Student: Which surface does the antibody Fv cover on this bacterial winged helix-turn-helix domain-containing protein?

Tutor: Mostly the first helix, plus the end of a neighbouring helix and the loop after it.

Student: The target sequence is: MQERIGYTAGNIWDYLSQNGEATSNRLKTALKENDKAISLALGWLARENKIEFVKEGRSQLIRLKT

The starting design is: VH: EVQLVESGGGLVQPKGSLKLSCATSGFTFSDFMMHWVRQAPGKDLEWVARIFKKSVSYATYYAASVKDRITISRDDSQSMLYLEMNSLRSEDTAMYYCVRNAAKGQGNALEFWGQGTTLTVSS VL: EIQMTQTTSSLSASLGDRVTISCRASQDIGYSVNWYQQQPDGAVKLLIYYADNLNSGVPSRFSGSGSGTDYSLTITNLEQEDIATYFCQQKGGMTFTFGGGTKLEIK

A model of the two together, with the target as the first chain:
């Protein structure tokens, strides 16, 4: 469980570094992951202070902290 | 046409140093993450290092086996990738490939590979 | 660190055959597997990315499948140019790990 969450978190970080910011739906589609896996991995990255969430209207964008 | 041409390989003594180069053409070099991958004679492919784009401050990552001895770098103005290797050992003997990361939307596949340059560390 | 295991190191088949090359990850890595072809002269190209996506310019007789820990590369209607070594590779986090390769020979 924890290894899988960490693995997905690494893939999210790598995606954002390559593609900039994204919604969680874009991450789900791009990484072929379900909502639960993406949410757990985003929580991991947020707790490690590696990402930030930015509201754009009703959408939530995720991007790397510089 | 995408081209990746490695150079700078050769015969080097143990504890010596060498700098490999990769000249690229046929694409906008600054838009891509780049890698070095090596293969010892008769052995598996081994990823060595990657370097990111300017947008993430050219972040670099290395295989544990080569950390602290190897430096990956790039020159976006000349479309060049480099691998500087120090304190060379016999296990560093290999074919070294310059590799372009896949474009956006294809994940981190190792999409285009050069023909390689051979480094031999004398015994 | 994640290990990728290709238990079959070499495989012989006839022209026109269908072959399947297997790869196993040491942990669940979802769809984070790529496949590469290395020609006898050392030239390498990407065949499959994200377990089952065919790379541009790769013949449709190549296909990939699997998820979790077990992955396969399938080649149908084998041709002479398919003489090569095939590597699976995991991509995750910041580092990459390759399998040991499967050498395909055609009789």
């Amino acid at each position: 469980m924890q290894e899988r969450i960490g693995y997905t978190a690494g893939n999210i970080w790598d995606y954002l570094s390559q593609n900039g910011e994204a919604t969680s739906n874009r991450l789900k589609t791009a990484l072929k992951e379900n909502d639960k896996a993406i949410s757990l991995a985003l929580g991991w990255l947020a707790r490690e202070n590696k990402i930030e969430f930015v509201k754009e209207g009703r959408s939530q964008l995720i991007r790397l902290k510089t | 046409e995408v081209q990746l041409v490695e150079s700078g390989g050769g015969l080097v003594q143990p504890k010596g140093s060498l700098k490999l180069s990769c000249a690229t053409s046929g694409f906008t070099f600054s838009d891509f993450m780049m890698h070095w991958v090596r293969q010892a004679p008769g052995k598996d492919l081994e990823w060595v290092a990657r370097i990111f784009k300017k947008s993430v401050s050219y972040a670099t990552y290395y295989a544990a086996s080569v950390k602290d001895r190897i430096t990956i770098s790039r020159d976006d103005s000349q479309s060049m990738l480099y691998l500087e290797m120090n304190s060379l050992r016999s296990e560093d003997t290999a074919m070294y490939y310059c590799v372009r990361n896949a474009a956006k939307g294809q994940g981190n596949a190792l999409e285009f590979w050069g023909q390689g340059t051979t480094l031999t560390v004398s015994s | 660190e994640i290990q990728m295991t290709q238990t079959t190191s070499s495989l012989s088949a006839s022209l026109g055959d269908r072959v399947t090359i297997s790869c196993r990850a040491s942990q669940d890595i979802g769809y984070s597997v790529n496949w590469y072809q290395q020609q006898p002269d050392g030239a390498v190209k990407l065949l499959i990315y994200y377990a089952d996506n065919l790379n541009s310019g790769v013949p449709s007789r190549f296909s990939g499948s699997g998820s979790g820990t077990d992955y396969s590369l399938t080649i149908t209607n084998l041709e002479q140019e398919d003489i090569a070594t095939y590597f699976c590779q995991q991509k995750g986090g910041m580092t990459f790990t390759f399998g040991g390769g499967t050498k395909l020979e055609i009789k």

Tutor: Numbering runs sequentially along each chain. HC and LC mark the binder's heavy and light chains; unmarked residues are the target's. All structures and binding outcomes here come from a prediction model, not from measurement. Each mutant builds on the baseline, the best design so far.

Student: Take HC Lys53 to Met with LC Met94 to Arg. The lysine grazes Ser17 and Gln18; the methionine rests on Trp13. Is binding enhanced?

Tutor: Yes, it is predicted to be, and both mutations enter the baseline. HC Met53 packs against Gln18, while LC Arg94 has no stable partner in this model. The flexible, uncharged methionine may suit Gln18, but the credit cannot be divided.

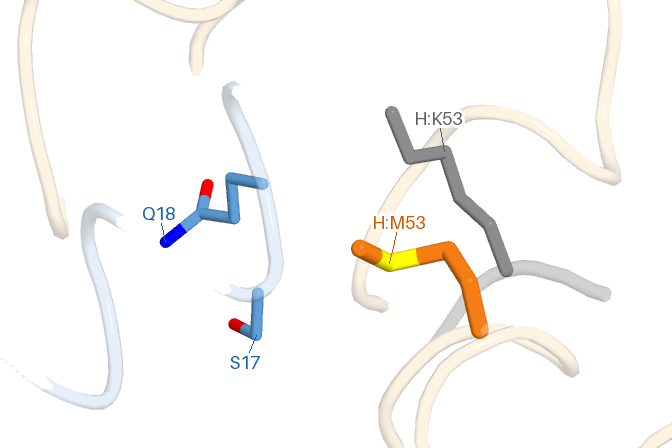
HC Lys53 to Met beside Ser17 and Gln18, with the old side chain gray, the new orange and target residues blue. In every panel, a dashed line is a polar contact in that particular model; some don't hold up in repeat predictions, and the text doesn't count them.

Student: Next, LC Tyr50 to Ser with LC Gly93 to Asp. The tyrosine lies against Leu31 and Lys32, with a backbone hydrogen bond to Lys32; the glycine's backbone bonds to Asn11. Better, worse or tie?

Tutor: Worse, by prediction, so the baseline stays. The model cannot place this mutant reliably. Serine may be too small to cover Leu31, or aspartate may crowd the helix.

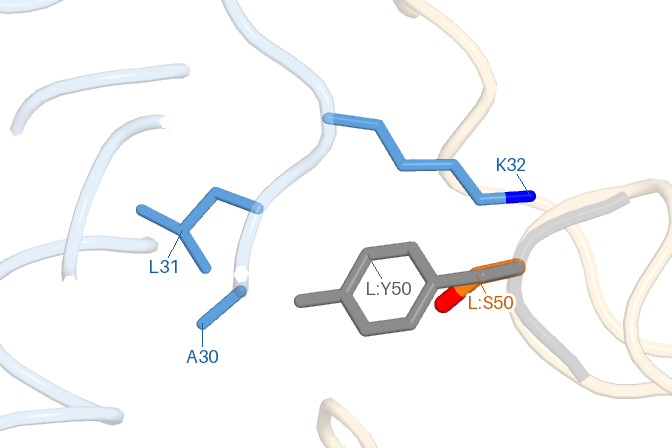
LC Tyr50 to Ser, overlaid on the baseline pose near Ala30, Leu31 and Lys32.

Student: Does HC Ala102 to Ile with LC Ile29 to Val reduce affinity? The alanine brushes Gln18, and the isoleucine packs against Tyr7.

Tutor: No, predicted affinity seems steady, and neither is kept. HC Ile102 still only brushes Gln18, and the shorter LC Val29 loses Tyr7. New bonds from LC Lys91 to Asn11 and Asp14 may compensate.

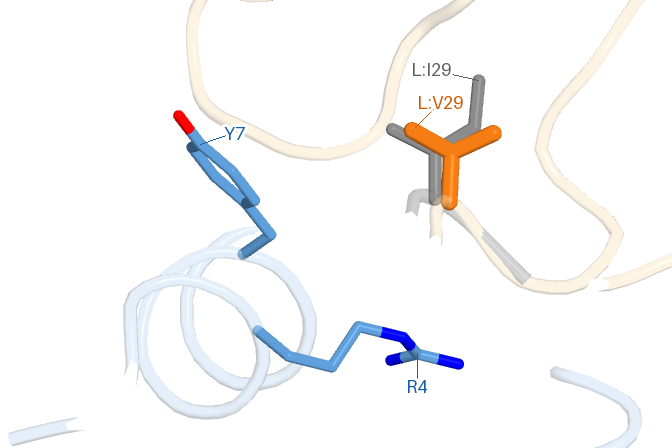
LC Ile29 to Val near Arg4 and Tyr7.

Student: Is HC Gly105 to Tyr with LC Asp52 to Glu an improvement? The glycine skims Asn19, and the aspartate forms a salt bridge with Lys32.

Tutor: No, a predicted step backward, so both are dropped. HC Tyr105 packs on Asn19 and LC Glu52 keeps the bridge, but LC Tyr50 loses its bond to Lys32 and HC Phe52 leaves Asp14. LC Arg94 also nears the like-charged Lys50. The added bulk may shift the fit.

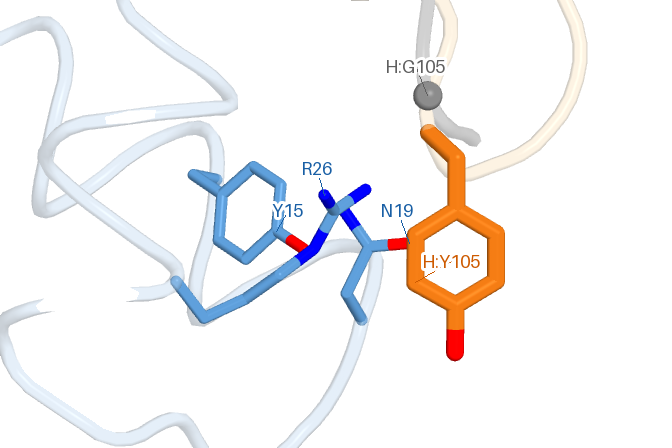
HC Gly105 to Tyr near Tyr15, Asn19 and Arg26.

Student: LC Gly92 makes a backbone hydrogen bond to Tyr7. Is binding diminished by LC Gly92 to Tyr?

Tutor: No, the prediction has it enhanced, making this the baseline. LC Tyr92 packs against Tyr7 and makes a backbone bond to Asn11. LC Ile29 and LC Ser32 lose Tyr7, and LC Asp28 stops packing on Arg4, so one broad ring apparently outweighs several smaller contacts.

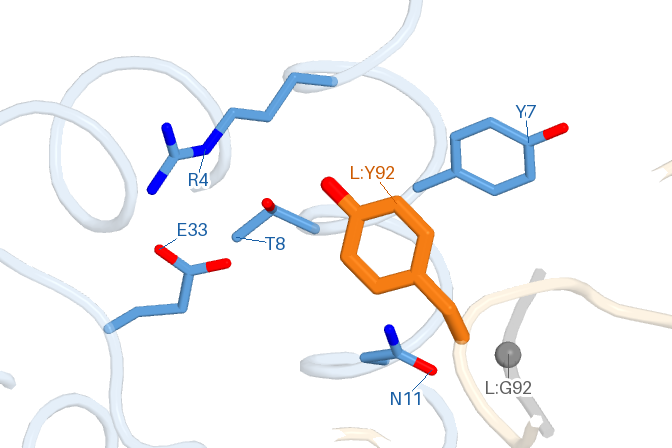
LC Gly92 to Tyr among Arg4, Tyr7, Thr8, Asn11 and Glu33.

Student: Now LC Tyr92 to Gly with LC Arg94 to Tyr. The tyrosine holds Tyr7 and Asn11, and in this baseline the arginine bridges to Asp14. Is binding enhanced?

Tutor: No, predicted binding is diminished, and the baseline stands. LC Gly92 regains its backbone bond to Tyr7, while LC Tyr94 merely grazes Lys50. Undoing the previous gain probably hurts, and losing the charge pair may add to it.

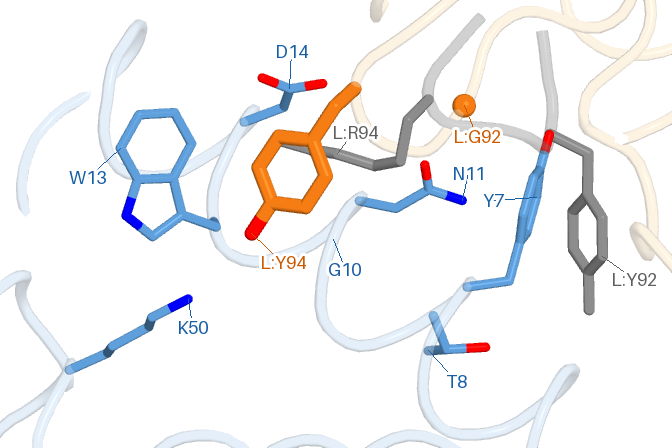
LC Tyr92 to Gly and LC Arg94 to Tyr around Tyr7, Asn11 and Asp14.

Student: HC Lys104 packs against Asn19, and LC Arg94 pairs with Asp14. Is HC Lys104 to Gln with LC Arg94 to Leu better, worse or a tie?

Tutor: Far worse in the prediction, so neither stays. No dependable pose emerges. Both mutations remove a positive charge, and leucine cannot pair with Asp14, but either could be responsible.

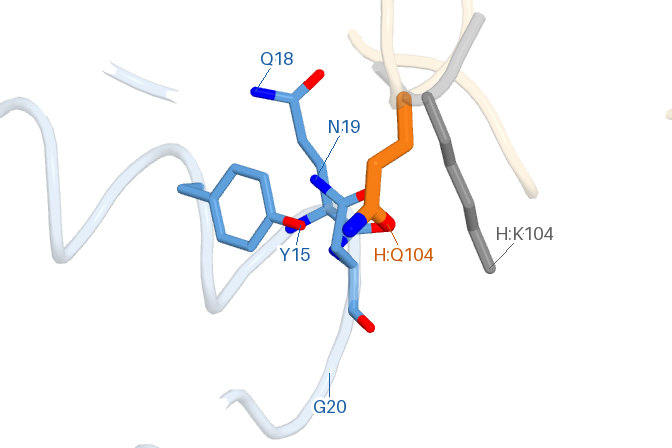
HC Lys104 to Gln, overlaid on the baseline pose near Tyr15, Gln18, Asn19 and Gly20.

Student: Does HC Met33 to Ile with LC Tyr50 to Phe reduce affinity? The methionine now only brushes Gln18; the tyrosine packs on Lys32 and shares a backbone bond with it.

Tutor: No, computed affinity seems to increase, and both join the baseline. HC Ile33 packs on Gln18, and LC Phe50 covers Leu31 and Lys32. LC Lys91 also bonds to Asn11 and Asp14, although Gln18 loses hydrogen bonds. The hydroxyl looks dispensable, plausibly because leucine and lysine's carbon chain offer a nonpolar surface.

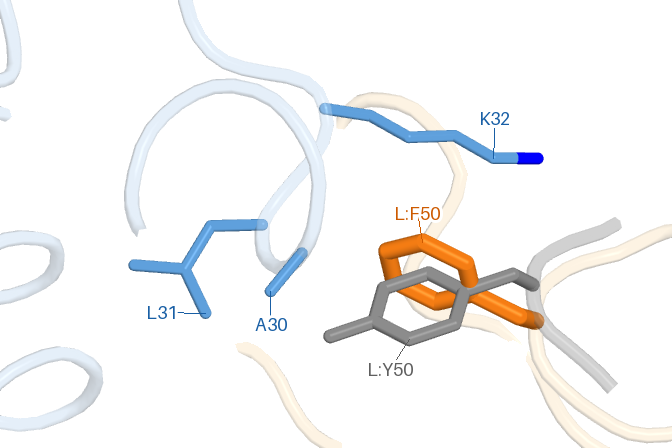
LC Tyr50 to Phe beside Ala30, Leu31 and Lys32.

Student: Is LC Phe50 to Trp with LC Lys91 to Leu an improvement? Those residues hold the Leu31–Lys32 patch and the Asn11–Asp14 pair, respectively.

Tutor: No, the model predicts a step backward; the baseline remains. LC Trp50 packs on Leu31 and makes a backbone bond to Lys32, but LC Leu91 hardly reaches Asn11, and LC Tyr92 loses its bond there. Leucine's inability to replace lysine's polar contacts is a likely cost, though tryptophan's size could matter too.

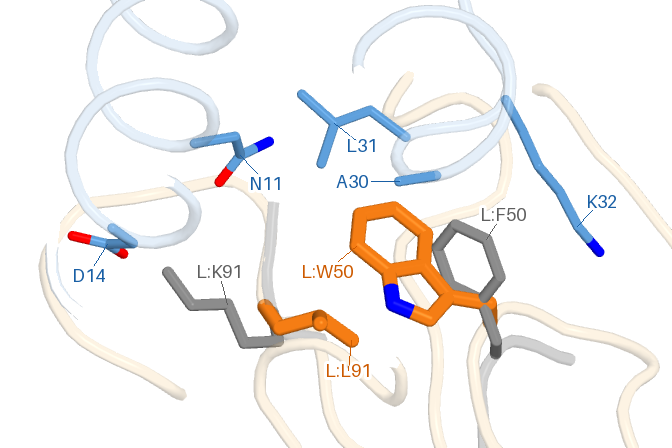
LC Phe50 to Trp and LC Lys91 to Leu near Asn11, Asp14, Leu31 and Lys32.

Student: Consider LC Phe50 to Leu with LC Tyr92 to Asn, replacing the rings on Leu31–Lys32 and on Tyr7. Is binding diminished?

Tutor: No, it is modelled as about equal, leaving the baseline unchanged. LC Leu50 covers the same patch, and LC Asn92 still packs on Tyr7, without the Asn11 bond. Neither position seems to demand a ring, though new bonds to Gln18 and Arg4 may mask a cost.

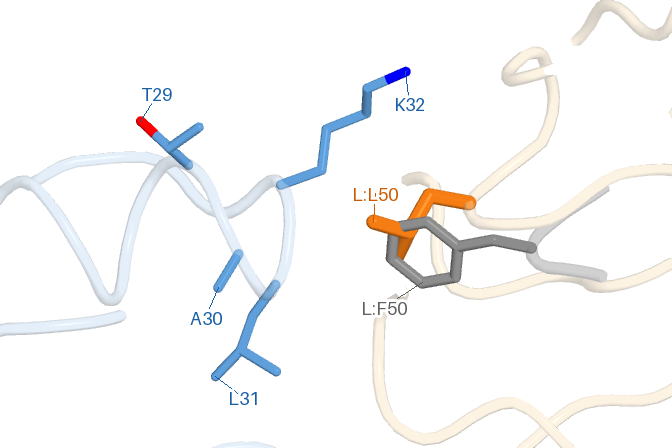
LC Phe50 to Leu beside Thr29, Ala30, Leu31 and Lys32.

Student: Try LC Tyr92 to Gly with LC Arg94 to Phe. The tyrosine contacts Tyr7 and Asn11; the arginine bridges to Asp14, lies on Gly10 and bonds to its backbone. Is binding enhanced?

Tutor: No, it is predicted to be greatly diminished, and both are discarded. LC Gly92 barely reaches Tyr7 and Asn11. LC Phe94 packs on Gly10 and Trp13, but that apparently cannot offset losing both the tyrosine ring and arginine's polar bonds.

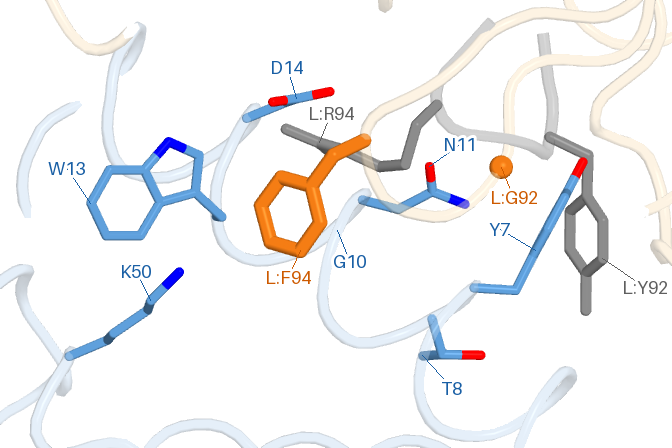
LC Arg94 to Phe and LC Tyr92 to Gly around Tyr7, Gly10, Trp13 and Asp14.

Student: HC Arg50 forms a salt bridge with Asp14, and LC Phe50 covers Leu31 and Lys32. Is HC Arg50 to Asn with LC Phe50 to Asp better, worse or a tie?

Tutor: Worse, as computed, so the baseline holds. HC Asn50 has no stable contact, and LC Lys91 and LC Arg94 lose their bridges to Asp14 too. LC Asp50 only grazes Lys32 despite the opposite charge. Both patches probably suffer.

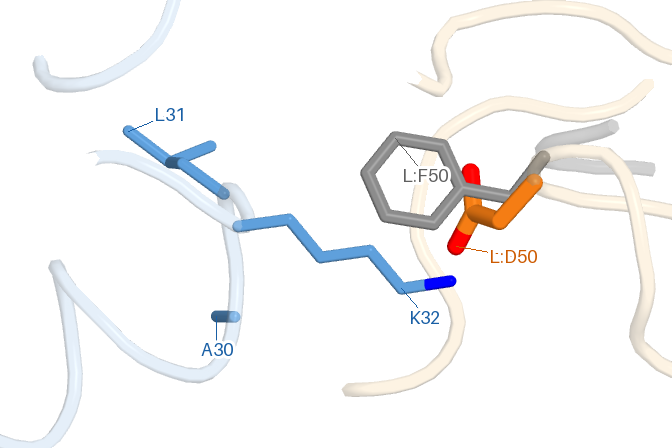
LC Phe50 to Asp beside Ala30, Leu31 and Lys32.

Student: Does HC Phe52 to Ile with LC Tyr31 to Leu reduce affinity? The phenylalanine spans Trp13, Asp14 and Ser17; the tyrosine rests on Lys32.

Tutor: Yes, predicted affinity seems to fall sharply, and neither is retained. The model finds no trustworthy placement. At least one flat ring may supply coverage that a branched side chain cannot.

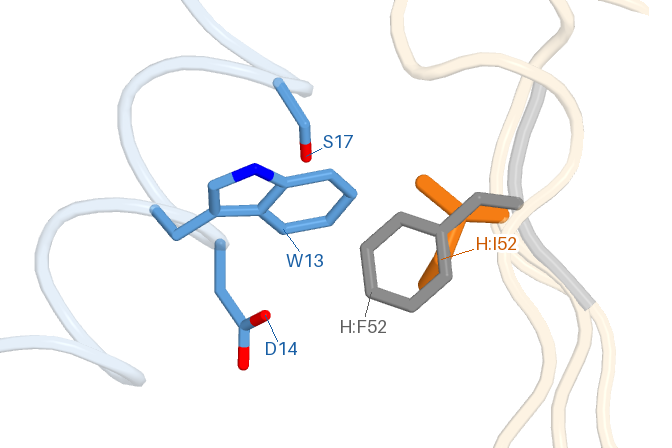
HC Phe52 to Ile, overlaid on the baseline pose near Trp13, Asp14 and Ser17.

Student: Is HC Ser55 to Asn with HC Asn108 to Gln an improvement? The serine skims Ser17, and the asparagine hydrogen-bonds to Asp14.

Tutor: Yes, a predicted improvement, and the new baseline. HC Asn55 bonds to the backbone of Ser17, while HC Gln108 keeps the Asp14 bond and adds packing. HC Lys104 gains a backbone bond to Asn19. Slightly longer polar side chains seem to reach the helix better.

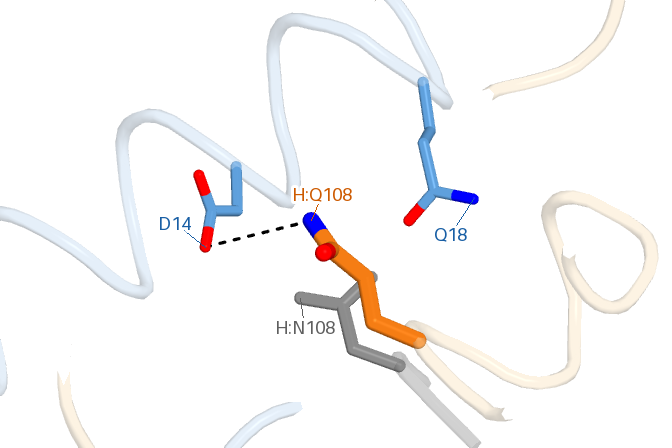
HC Asn108 to Gln beside Asp14 and Gln18.

Student: Neither HC Glu111 nor LC Ser32 has a steady target contact here. Is binding diminished by HC Glu111 to Gln with LC Ser32 to Asn?

Tutor: No, it is predicted to be enhanced, and both carry forward. HC Gln111 remains out of contact, LC Asn32 just brushes Asn11, and HC Gln108 gains a bond to Gln18. These small changes do not clearly explain the gain.

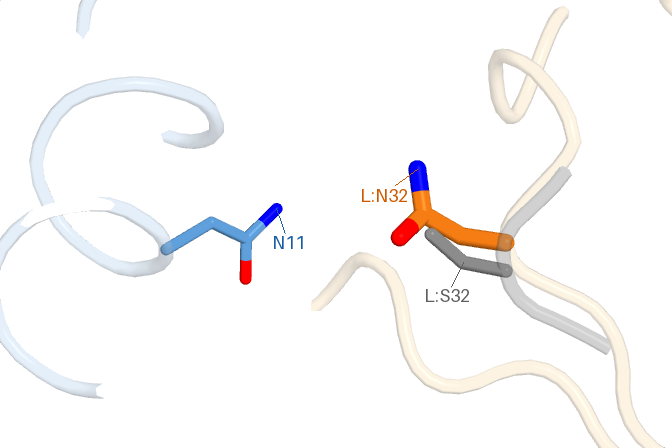
LC Ser32 to Asn beside Asn11.

Student: Take HC Ile33 to Arg with LC Arg94 to Leu. The isoleucine packs on Gln18; the arginine holds Gly10 and Asp14. Is binding enhanced?

Tutor: No, modelled binding is much diminished, with no reliable pose, so the baseline stays. Leucine cannot make arginine's polar bonds, and HC Arg33 may crowd Gln18. Every replacement of LC Arg94 fares badly, though always alongside another mutation.

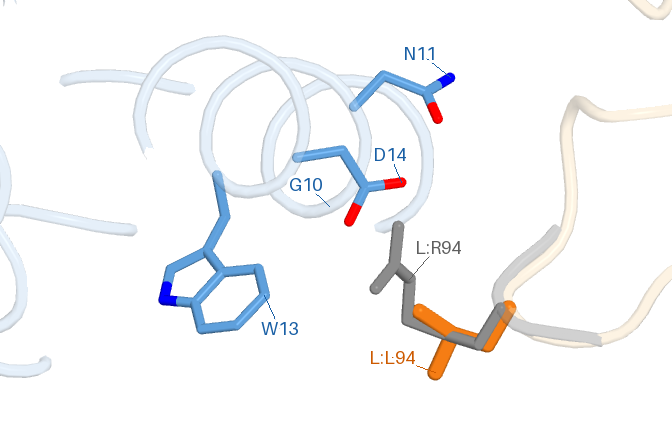
LC Arg94 to Leu, overlaid on the baseline pose near Gly10, Asn11, Trp13 and Asp14.

Student: HC Met53 packs on Gln18, and LC Tyr31 on Lys32. Is HC Met53 to Tyr with LC Tyr31 to Trp better, worse or a tie?

Tutor: Worse, by prediction, and both are dropped. HC Tyr53 covers Ser17 and Gln18, LC Trp31 keeps Lys32, and HC Gln108 stops packing on Asp14. The contacts offer little explanation.

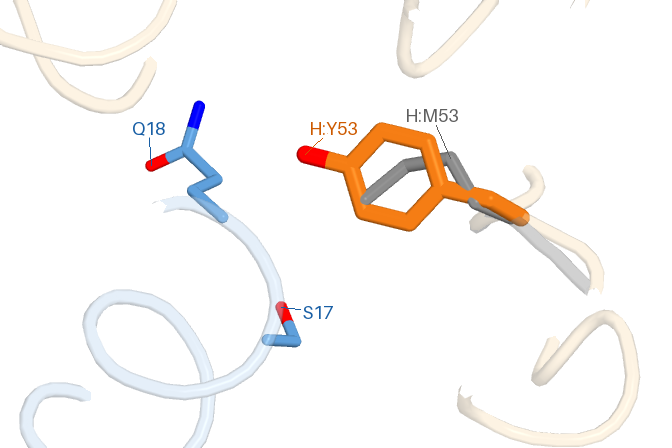
HC Met53 to Tyr beside Ser17 and Gln18.

Student: Which design is best overall?

Tutor: The baseline that gains HC Gln111 and LC Asn32. It also carries HC Ile33, HC Met53, HC Asn55, HC Gln108, LC Phe50, LC Tyr92 and LC Arg94. It is predicted to bind far better than the start, with a confidently modelled interface.

Its sequence is: VH: EVQLVESGGGLVQPKGSLKLSCATSGFTFSDFIMHWVRQAPGKDLEWVARIFMKNVSYATYYAASVKDRITISRDDSQSMLYLEMNSLRSEDTAMYYCVRNAAKGQGQALQFWGQGTTLTVSS VL: EIQMTQTTSSLSASLGDRVTISCRASQDIGYNVNWYQQQPDGAVKLLIYFADNLNSGVPSRFSGSGSGTDYSLTITNLEQEDIATYFCQQKYGRTFTFGGGTKLEIK

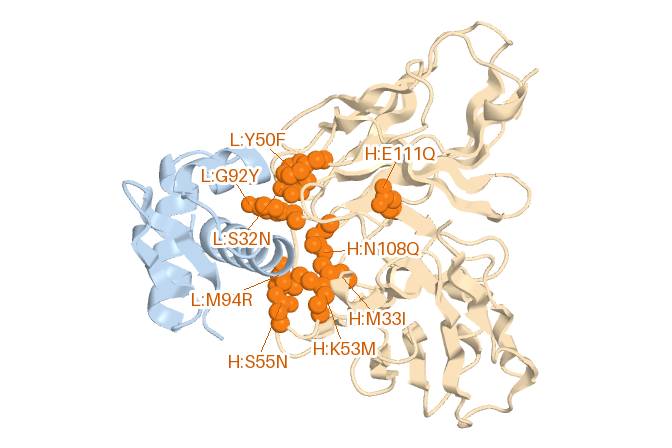
The final complex, target pale blue and binder pale orange, with side chains that differ from the start as orange spheres.

Student: What does this target want from a binder?

Tutor: The predictions favor positive charge around Asp14, from HC Arg50 and LC Arg94, the latter also bonding to Gly10's backbone. They favor packing on Tyr7 from LC position 92, where tyrosine beats glycine, and HC Phe52's ring across Trp13 and Ser17. Around Ser17 and Gln18, they favor nonpolar HC Ile33 and HC Met53 alongside hydrogen bonds from HC Asn55 and HC Gln108. Leu31 and Lys32 suit phenylalanine or leucine at LC position 50, with LC Tyr31 packing on the lysine and LC Asp52 pairing with its charge.

They disfavor removing the positive charges near Asp14, small polar residues at LC position 50, and extra bulk at HC positions 53 and 105. Those warnings come from paired mutations, so the blame on any one position remains an inference.